# Fitting a minibinder to an Rrf2 family regulator

A tyrosine near the end of the chain, with a broad ring and a hydroxyl for hydrogen bonding, is the landmark of this site. The target is an Rrf2 family transcriptional regulator from Enterobacteriaceae, possibly just one domain, and the binder is a helical protein of 90 residues. All structures and binding effects here are computed, not measured, and may be mistaken.

Target: MMKDNSGSQRASVAVMVMIKFVKQYTGKPISLRQLSKETVSLSYLEQIFRYLRESSLVKATRGPGGGYIPTKENYSVGDIVRAMKCSGLYTQHVILAALDNISLTSLQEDTNYQLSAIE

Starting binder: MTEKEVYELAVDIADAYIEIIKKGKPSKKGKKALKKFKSLSKKELKEVYDEGWKMMEEFILKGKEPGSKEYNKVLKLFVKFFIMAAELLQ

Backbone model:
């Protein structure tokens, strides 16, 4: 039985991690040990990257100097959230479709937020 | 917390997120918002996180202008808020 409020927290952490992952990527694989210096524990990254790999959002490279490389030039928030297999988010395709319109790079843009947009 | 209080906190935290990404540290206003956010107990943070998530779901489901620039601004607000909240809750 999967009831897991931590799943939505995992999705949020995964978005943060992927932002830093793509920012660090220069064409050479990134190890989870290196990524953990700016994000979360190595064991948590291993969990997140297992989901990302299973969804083909990253590709593992093996051996010394191995790590992960991105499989796409641009990711949406929806890509990442969908990959995390959260129970609530996993079953709500309308939510994922909306998040598919939000690219990771657009999250770095300043915006004027208006309360009326939520009413 | 009320819906308005959650929204106002989300705006302040989203601004702080951008300041940290672009400048490496928050502004004075951003630091104050993060300090207020960090002063919440884990129970209070979870309540704020859950209410924010509910608000985002309701916003999406009401769907006034899906895909528009203004609609996407609100989605980005919530996403930035959740990223910062998740980082603080680690």
């Amino acid at each position: 039985m999967m009831k897991d409020n931590s799943g939505s927290q995992r999705a949020s952490v995964a978005v943060m991690v992927m932002i830093k992952f793509v920012k660090q990527y220069t064409g050479k694989p990134i190890s989870l040990r290196q990524l953990s210096k700016e994000t979360v524990s190595l064991s948590y990254l291993e969990q997140i990257f297992r989901y990302l790999r299973e969804s083909s959002l990253v590709k593992a490279t093996r051996g010394p100097g191995g790590g992960y490389i991105p499989t796409k030039e641009n990711y949406s928030v929806g890509d990442i959230v969908r990959a995390m297999k959260c129970s609530g988010l996993y079953t709500q395709h309308v939510i994922l479709a909306a998040l598919d319109n939000i690219s990771l790079t657009s999250l770095q843009e300043d915006t004027n937020y208006q309360l009326s947009a939520i009413e | 917390m009320t819906e308005k209080e959650v929204y106002e906190l989300a705006v302040d935290i989203a601004d702080a997120y951008i300041e940290i990404i672009k400048k490496g540290k928050p502004s004075k206003k951003g630091k104050k918002a993060l300090k207020k956010f960090k002063s919440l107990s884990k129970k209070e943070l979870k309540e704020v996180y859950d209410e924010g998530w509910k608000m985002m779901e309701e916003f999406i489901l009401k769907g006034k202008e899906p895909g528009s620039k203004e609609y996407n601004k609100v989605l980005k607000l919530f996403v930035k808020f959740f990223i910062m909240a998740a980082e603080l809750l680690q």

Each variant is built on the running best and compared with it. Mutations are always in the binder, and target residues are identified as such.

## 1. Position 82

Problem: What does tyrosine in place of Phe82, in helix 4, do?

Solution: It ranks worse. Either ring only grazes target Ser12, so the hydroxyl gains no partner there. The binder shifts, and Leu77 loses contact with the landmark, target Tyr113.

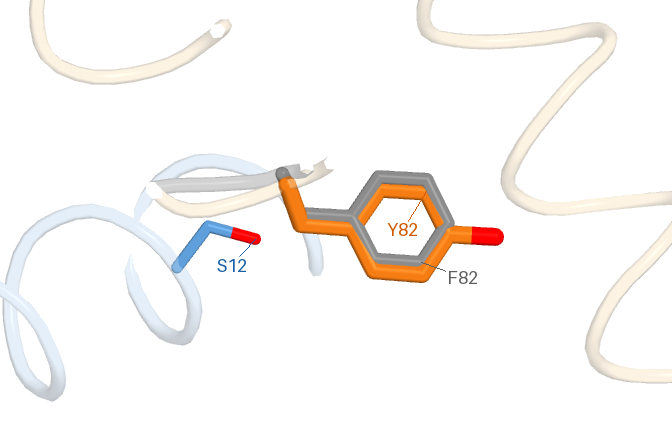
Tyrosine in place of Phe82 near target Ser12, with the old side chain gray, the new one orange and the target blue. Dashes in these pictures mark polar contacts in a single prediction; the description keeps to bonds found in a majority of the models.

## 2. Positions 49, 80 and 87

Problem: How do phenylalanine in place of Tyr49, histidine in place of Lys80 and methionine in place of Glu87 fare together?

Solution: They come out far ahead in the prediction, and all carry forward. In a shifted pose, Phe49 on helix 3 gives up tyrosine's hydrogen bonds but lies against target Ser8, Gln9 and Ser12. On helix 4, His80 keeps lysine's hydrogen bond to target Tyr113, adds packing against it, and swaps a backbone bond from target Glu109 to Leu107.

Glu87 hardly reached the target, whereas Met87 settles onto its Val13, Met16 and Val40, a greasy patch that plausibly suits methionine. The gain belongs to the trio as a whole.

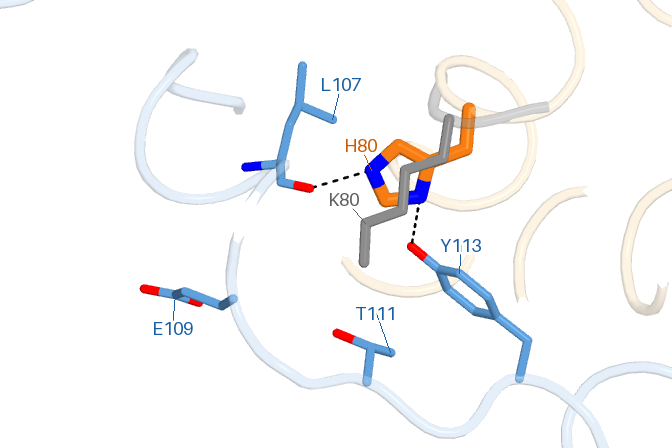
Histidine in place of Lys80, with target Leu107, Glu109, Thr111 and Tyr113.

## 3. Positions 15, 60 and 86

Problem: What about arginine in place of Asp15, valine in place of Ile60 and asparagine in place of Ala86?

Solution: This variant ranks far worse. Asp15, on helix 1, hydrogen-bonded to the backbone of target Tyr113, while arginine finds no lasting contact. Val60 keeps isoleucine's partners, and Asn86 leans on target Ser12. The lost bond is a suspect, though the pose also moves.

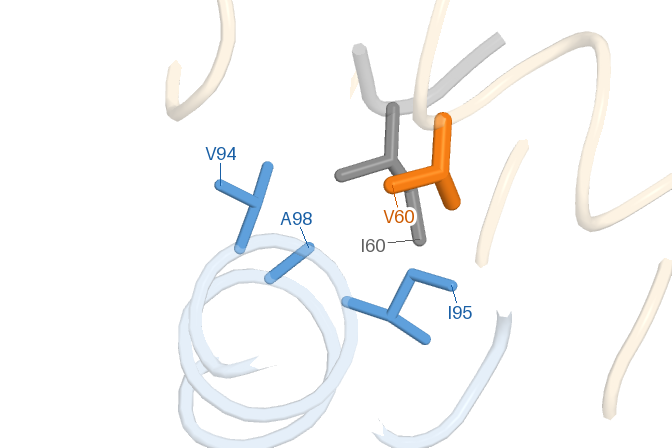
Valine in place of Ile60, with target Val94, Ile95 and Ala98.

## 4. Position 87

Problem: How does glutamine in place of Met87 compare?

Solution: It comes out behind. Glutamine still touches target Met16 but lets go of Val13 and Val40. The two side chains are similar in length, which suggests that this patch prefers a nonpolar tip.

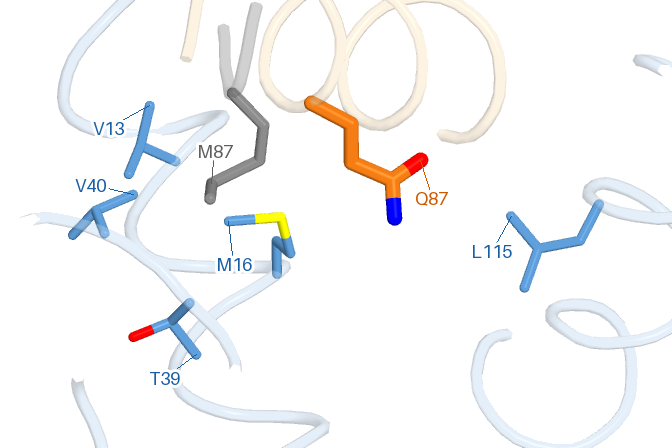
Glutamine in place of Met87, with target Val13, Met16 and Val40.

## 5. Position 60

Problem: What happens with leucine in place of Ile60, in helix 3?

Solution: The variant ranks far worse. Isoleucine covers target Val94, Ile95 and Ala98, but leucine reaches only Ile95. Since valine also kept the full set, branching next to the backbone seems to fit this surface.

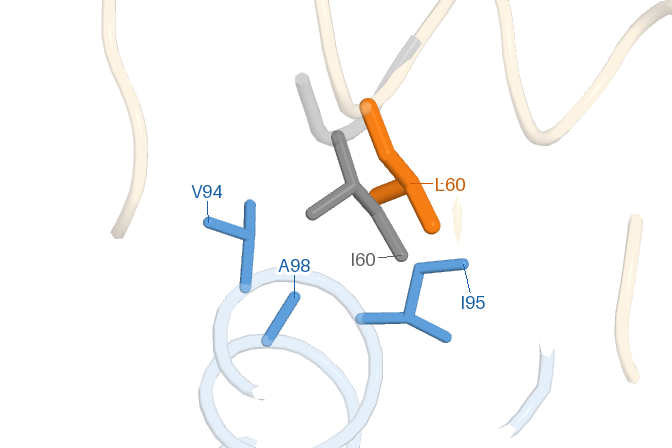
Leucine in place of Ile60, with target Val94, Ile95 and Ala98.

## 6. Position 76

Problem: What follows from aspartate in place of Lys76, in helix 4?

Solution: The design falls far behind, with no reliable pose. Lysine lays its long chain across target Ile102, Ser106 and Leu107 and forms a salt bridge with target Glu109. Aspartate is probably too short for that packing, and its charge would repel the glutamate.

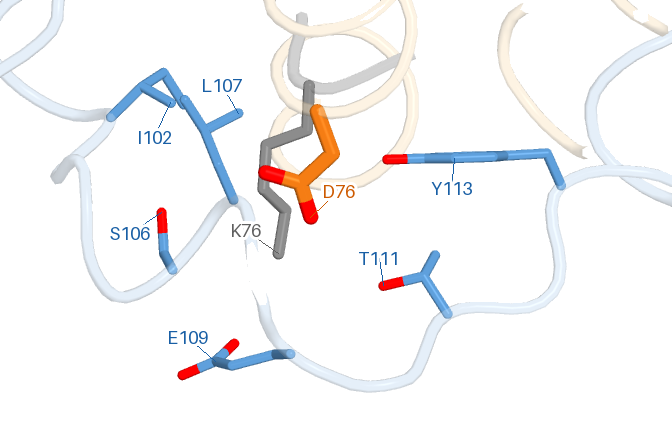
Aspartate in place of Lys76, laid onto the earlier design's pose, with target Ile102, Ser106, Leu107 and Glu109.

## 7. Position 31

Problem: Where does glutamate in place of Lys31, in helix 2, land?

Solution: It ranks better and joins the running best. Neither side chain holds a contact with the target. Elsewhere Lys76 gains packing on target Tyr113, but the contacts offer no direct explanation.

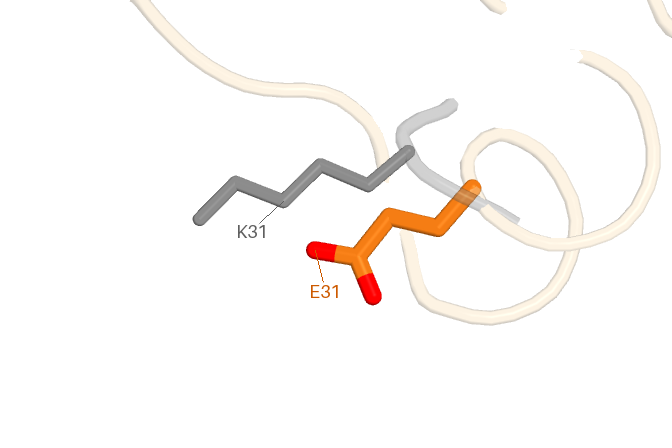
Glutamate in place of Lys31, with no target residue close enough to draw.

## 8. Positions 14, 53 and 72

Problem: How do tryptophan in place of Ala14, serine in place of Trp53 and tyrosine in place of Asn72 perform?

Solution: They finish far behind in the prediction. Little Ala14 nestled against target Tyr113, and tryptophan, perhaps too bulky, loses that contact. Ser53 gives up target Ser8, while Tyr72 leaves target Ile102 to hydrogen-bond with Asn101. The binder moves, and the blame cannot be divided.

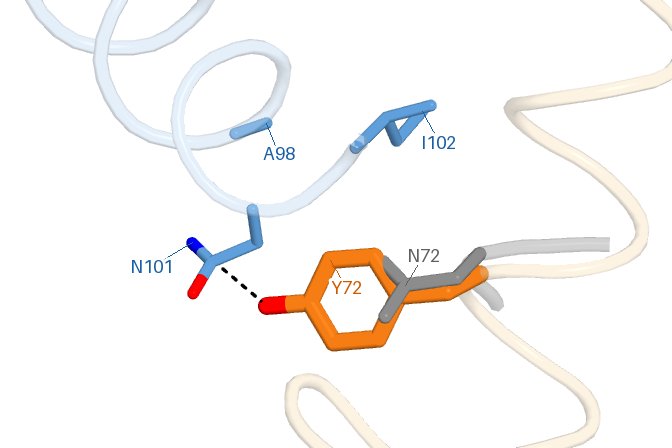
Tyrosine in place of Asn72, with target Ala98, Asn101 and Ile102.

## 9. Position 82

Problem: What does methionine in place of Phe82 bring?

Solution: It ranks worse. Both residues merely brush target Ser12, so the contacts leave the drop unexplained.

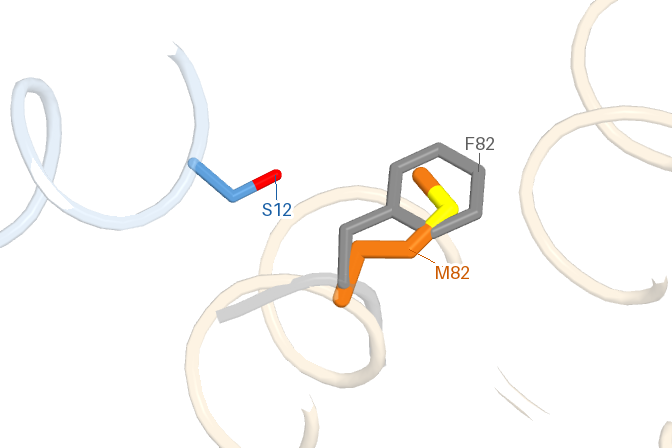
Methionine in place of Phe82, near target Ser12.

## 10. Position 86

Problem: How does helix 4 take proline in place of Ala86?

Solution: The variant comes out far behind, and its placement is uncertain. Alanine sits lightly by target Gln9, Ser12 and Val13. Proline lacks the backbone hydrogen a helix needs and may distort the stretch carrying Met87.

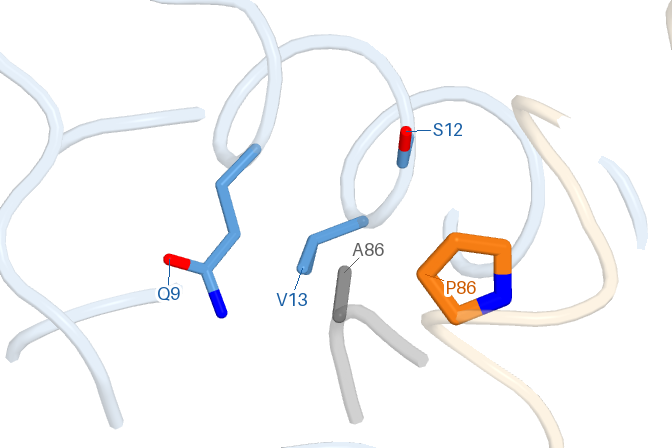
Proline in place of Ala86, with target Gln9, Ser12 and Val13.

## 11. Positions 18, 59 and 76

Problem: What comes of phenylalanine in place of Ile18, histidine in place of Phe59 and alanine in place of Lys76?

Solution: Together they rank far worse. Phe18 loses isoleucine's faint contacts, and position 59 stays off the target. Ala76 retains only a trace of lysine's packing, while Ala14 and Asp15 slip off target Tyr113. This fits a need for length at 76 without isolating it.

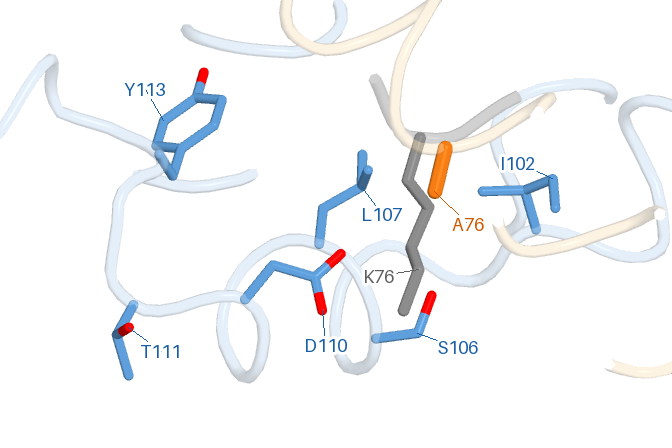
Alanine in place of Lys76, with target Ile102, Ser106, Leu107 and Tyr113.

## 12. Positions 62, 70 and 75

Problem: What is the effect of glutamate in place of Lys62, alanine in place of Glu70 and phenylalanine in place of Leu75?

Solution: The design lands far behind, without a trustworthy docking arrangement. Of the original residues, only Leu75 was firmly engaged, against target Ala98 and Ile102. A rigid ring might crowd that spot, though the other mutations may contribute.

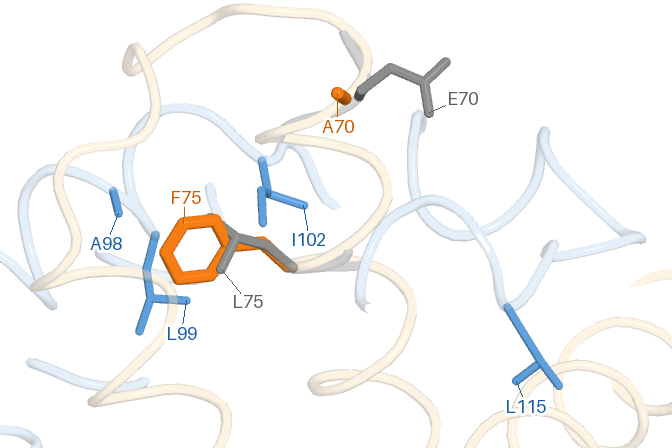
Phenylalanine in place of Leu75 and alanine in place of Glu70, with target Ala98, Leu99 and Ile102.

## 13. Position 79

Problem: How does isoleucine in place of Val79, in helix 4, compare?

Solution: It comes out ahead and is carried forward. Isoleucine keeps target Val77 and Leu107 and also reaches Ile102, its extra carbon apparently filling spare hydrophobic space. Binder Asp12 and Lys29 gain hydrogen bonds to target Gln114 as well.

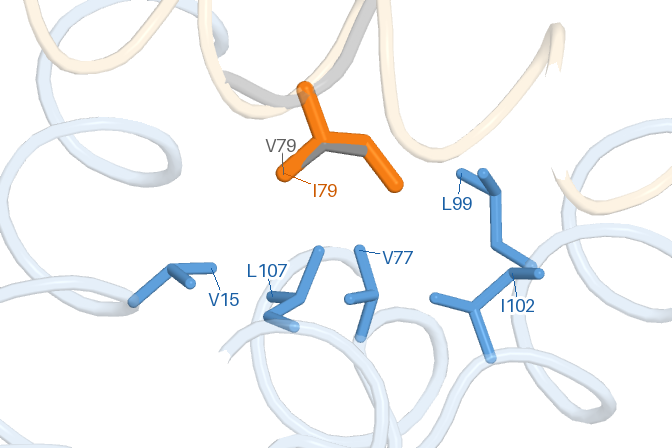
Isoleucine in place of Val79, with target Val77, Ile102 and Leu107.

## 14. Position 72

Problem: What happens in helix 4 with methionine in place of Asn72?

Solution: It ranks far worse. Like tyrosine earlier, methionine trades target Ile102 for Asn101, hinting that larger side chains overshoot. The bonds from Asp12 and Lys29 to target Gln114 also disappear.

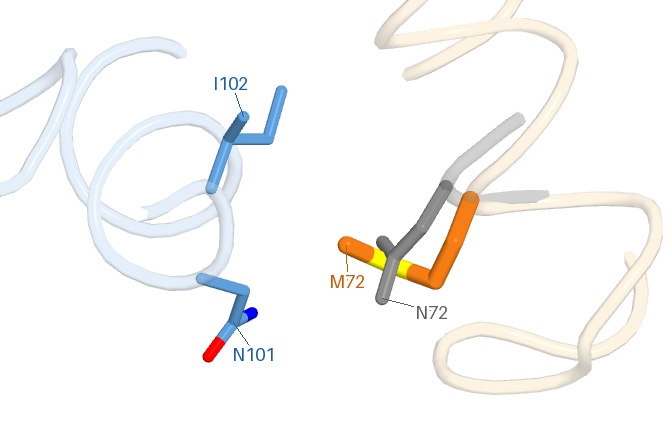
Methionine in place of Asn72, with target Asn101 and Ile102.

## 15. Position 6

Problem: What does alanine in place of Val6, in helix 1, change?

Solution: The variant comes out behind. Neither residue engages the target, yet Val11, Asp12 and Lys29 all lose target Gln114. Valine may help hold helix 1 in position.

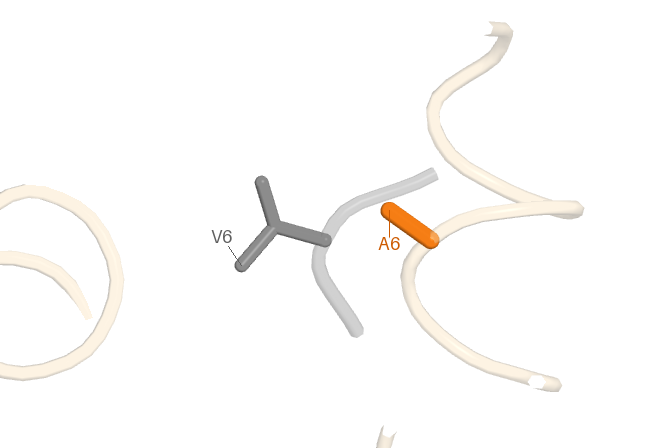
Alanine in place of Val6, with no target residue close enough to draw.

## 16. Positions 53, 76 and 82

Problem: How do phenylalanine in place of Trp53, arginine in place of Lys76 and tryptophan in place of Phe82 fare?

Solution: They rank far worse. Phe53 moves from target Ser8 to Leu89 and Tyr90. Arg76 switches the salt bridge to target Asp110 and loses Tyr113. Trp82 gains packing and a hydrogen bond to target Ser8, but in the shifted pose Tyr7 and Val11 lose contacts with the target's tail. New contacts alone do not ensure better predicted binding.

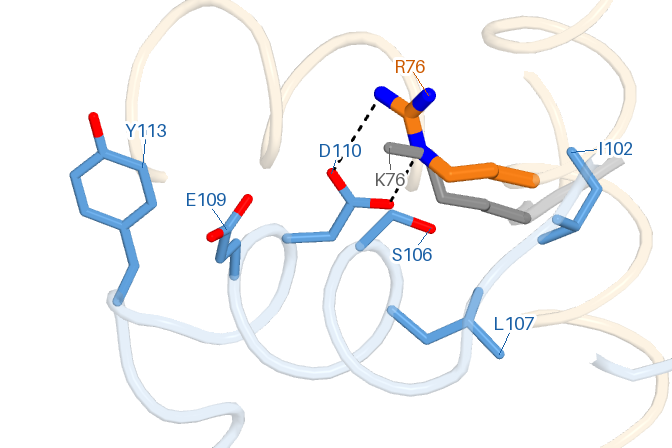
Arginine in place of Lys76, with target Leu107, Glu109, Asp110 and Tyr113.

## 17. Position 82

Problem: What about leucine in place of Phe82?

Solution: It ranks worse. Leucine likewise only skims target Ser12, while helix 1 loses hydrogen bonds to target Tyr113 and Gln114. With tyrosine and methionine also behind, phenylalanine may matter mainly to the binder's own packing.

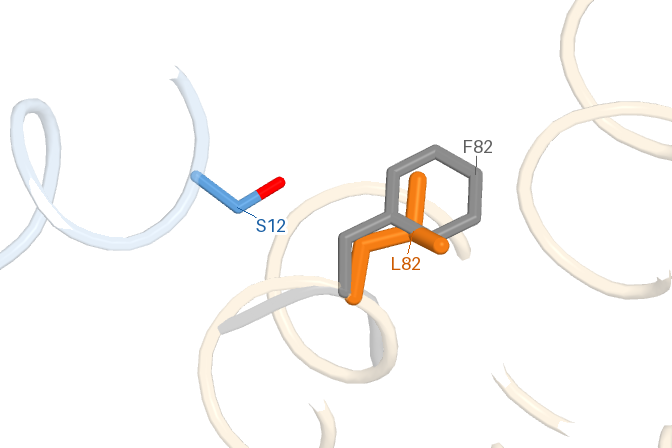
Leucine in place of Phe82, near target Ser12.

## 18. Position 83

Problem: How does phenylalanine in place of Ile83, in helix 4, do?

Solution: It falls far behind in the prediction, and no dependable pose emerges. Isoleucine rests against target Val15 and Met16, where there is probably too little room for a ring.

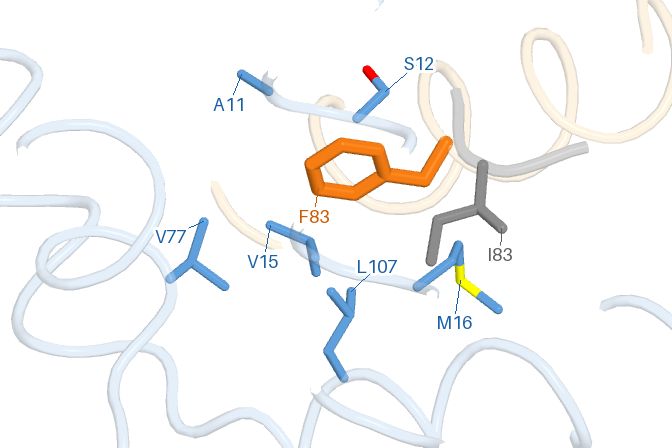
Phenylalanine in place of Ile83, with target Ser12, Val15 and Met16.

## What the target wants

The overall best is variant 13, carrying Glu31, Phe49, Ile79, His80 and Met87. It ranks far better than the start, with a confidently predicted interface.

Final binder: MTEKEVYELAVDIADAYIEIIKKGKPSKKGEKALKKFKSLSKKELKEVFDEGWKMMEEFILKGKEPGSKEYNKVLKLFIHFFIMAAMLLQ

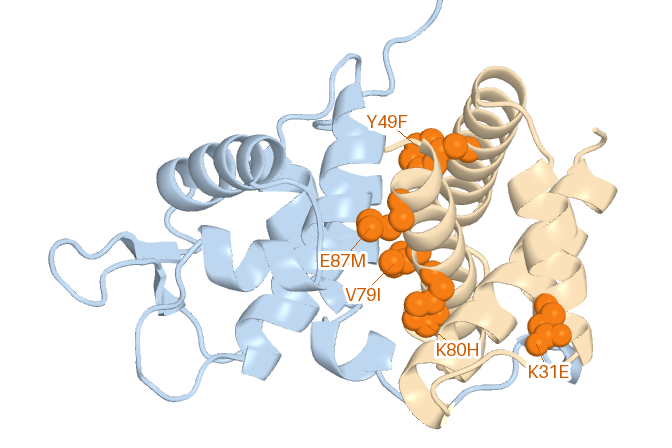
The whole final complex, with the target pale blue, the binder pale orange and side chains that differ from the start as orange spheres.

The predictions favor a closely fitted helix 4: Leu75 by target Ala98 and Ile102, Ile79 among target Val77, Ile102 and Leu107, Ile83 against target Val15 and Met16, and nonpolar Met87 over target Val13, Met16 and Val40. Compact Asn72 stays on target Ile102, while long, positive Lys76 reaches target Glu109.

Around target Tyr113, the favored design places small Ala14 alongside hydrogen-bonding Asp15 and His80, although none is tested alone. Helix 3 supplies Phe49 by target Ser8 and Gln9, and branched Ile60 across target Val94, Ile95 and Ala98. Val6, Glu31 and Phe82 are preferred despite little or no target contact.

The predictions argue against leucine at 60, larger residues at 72, a short acid at 76, a ring at 83, proline at 86 and a polar tip at 87.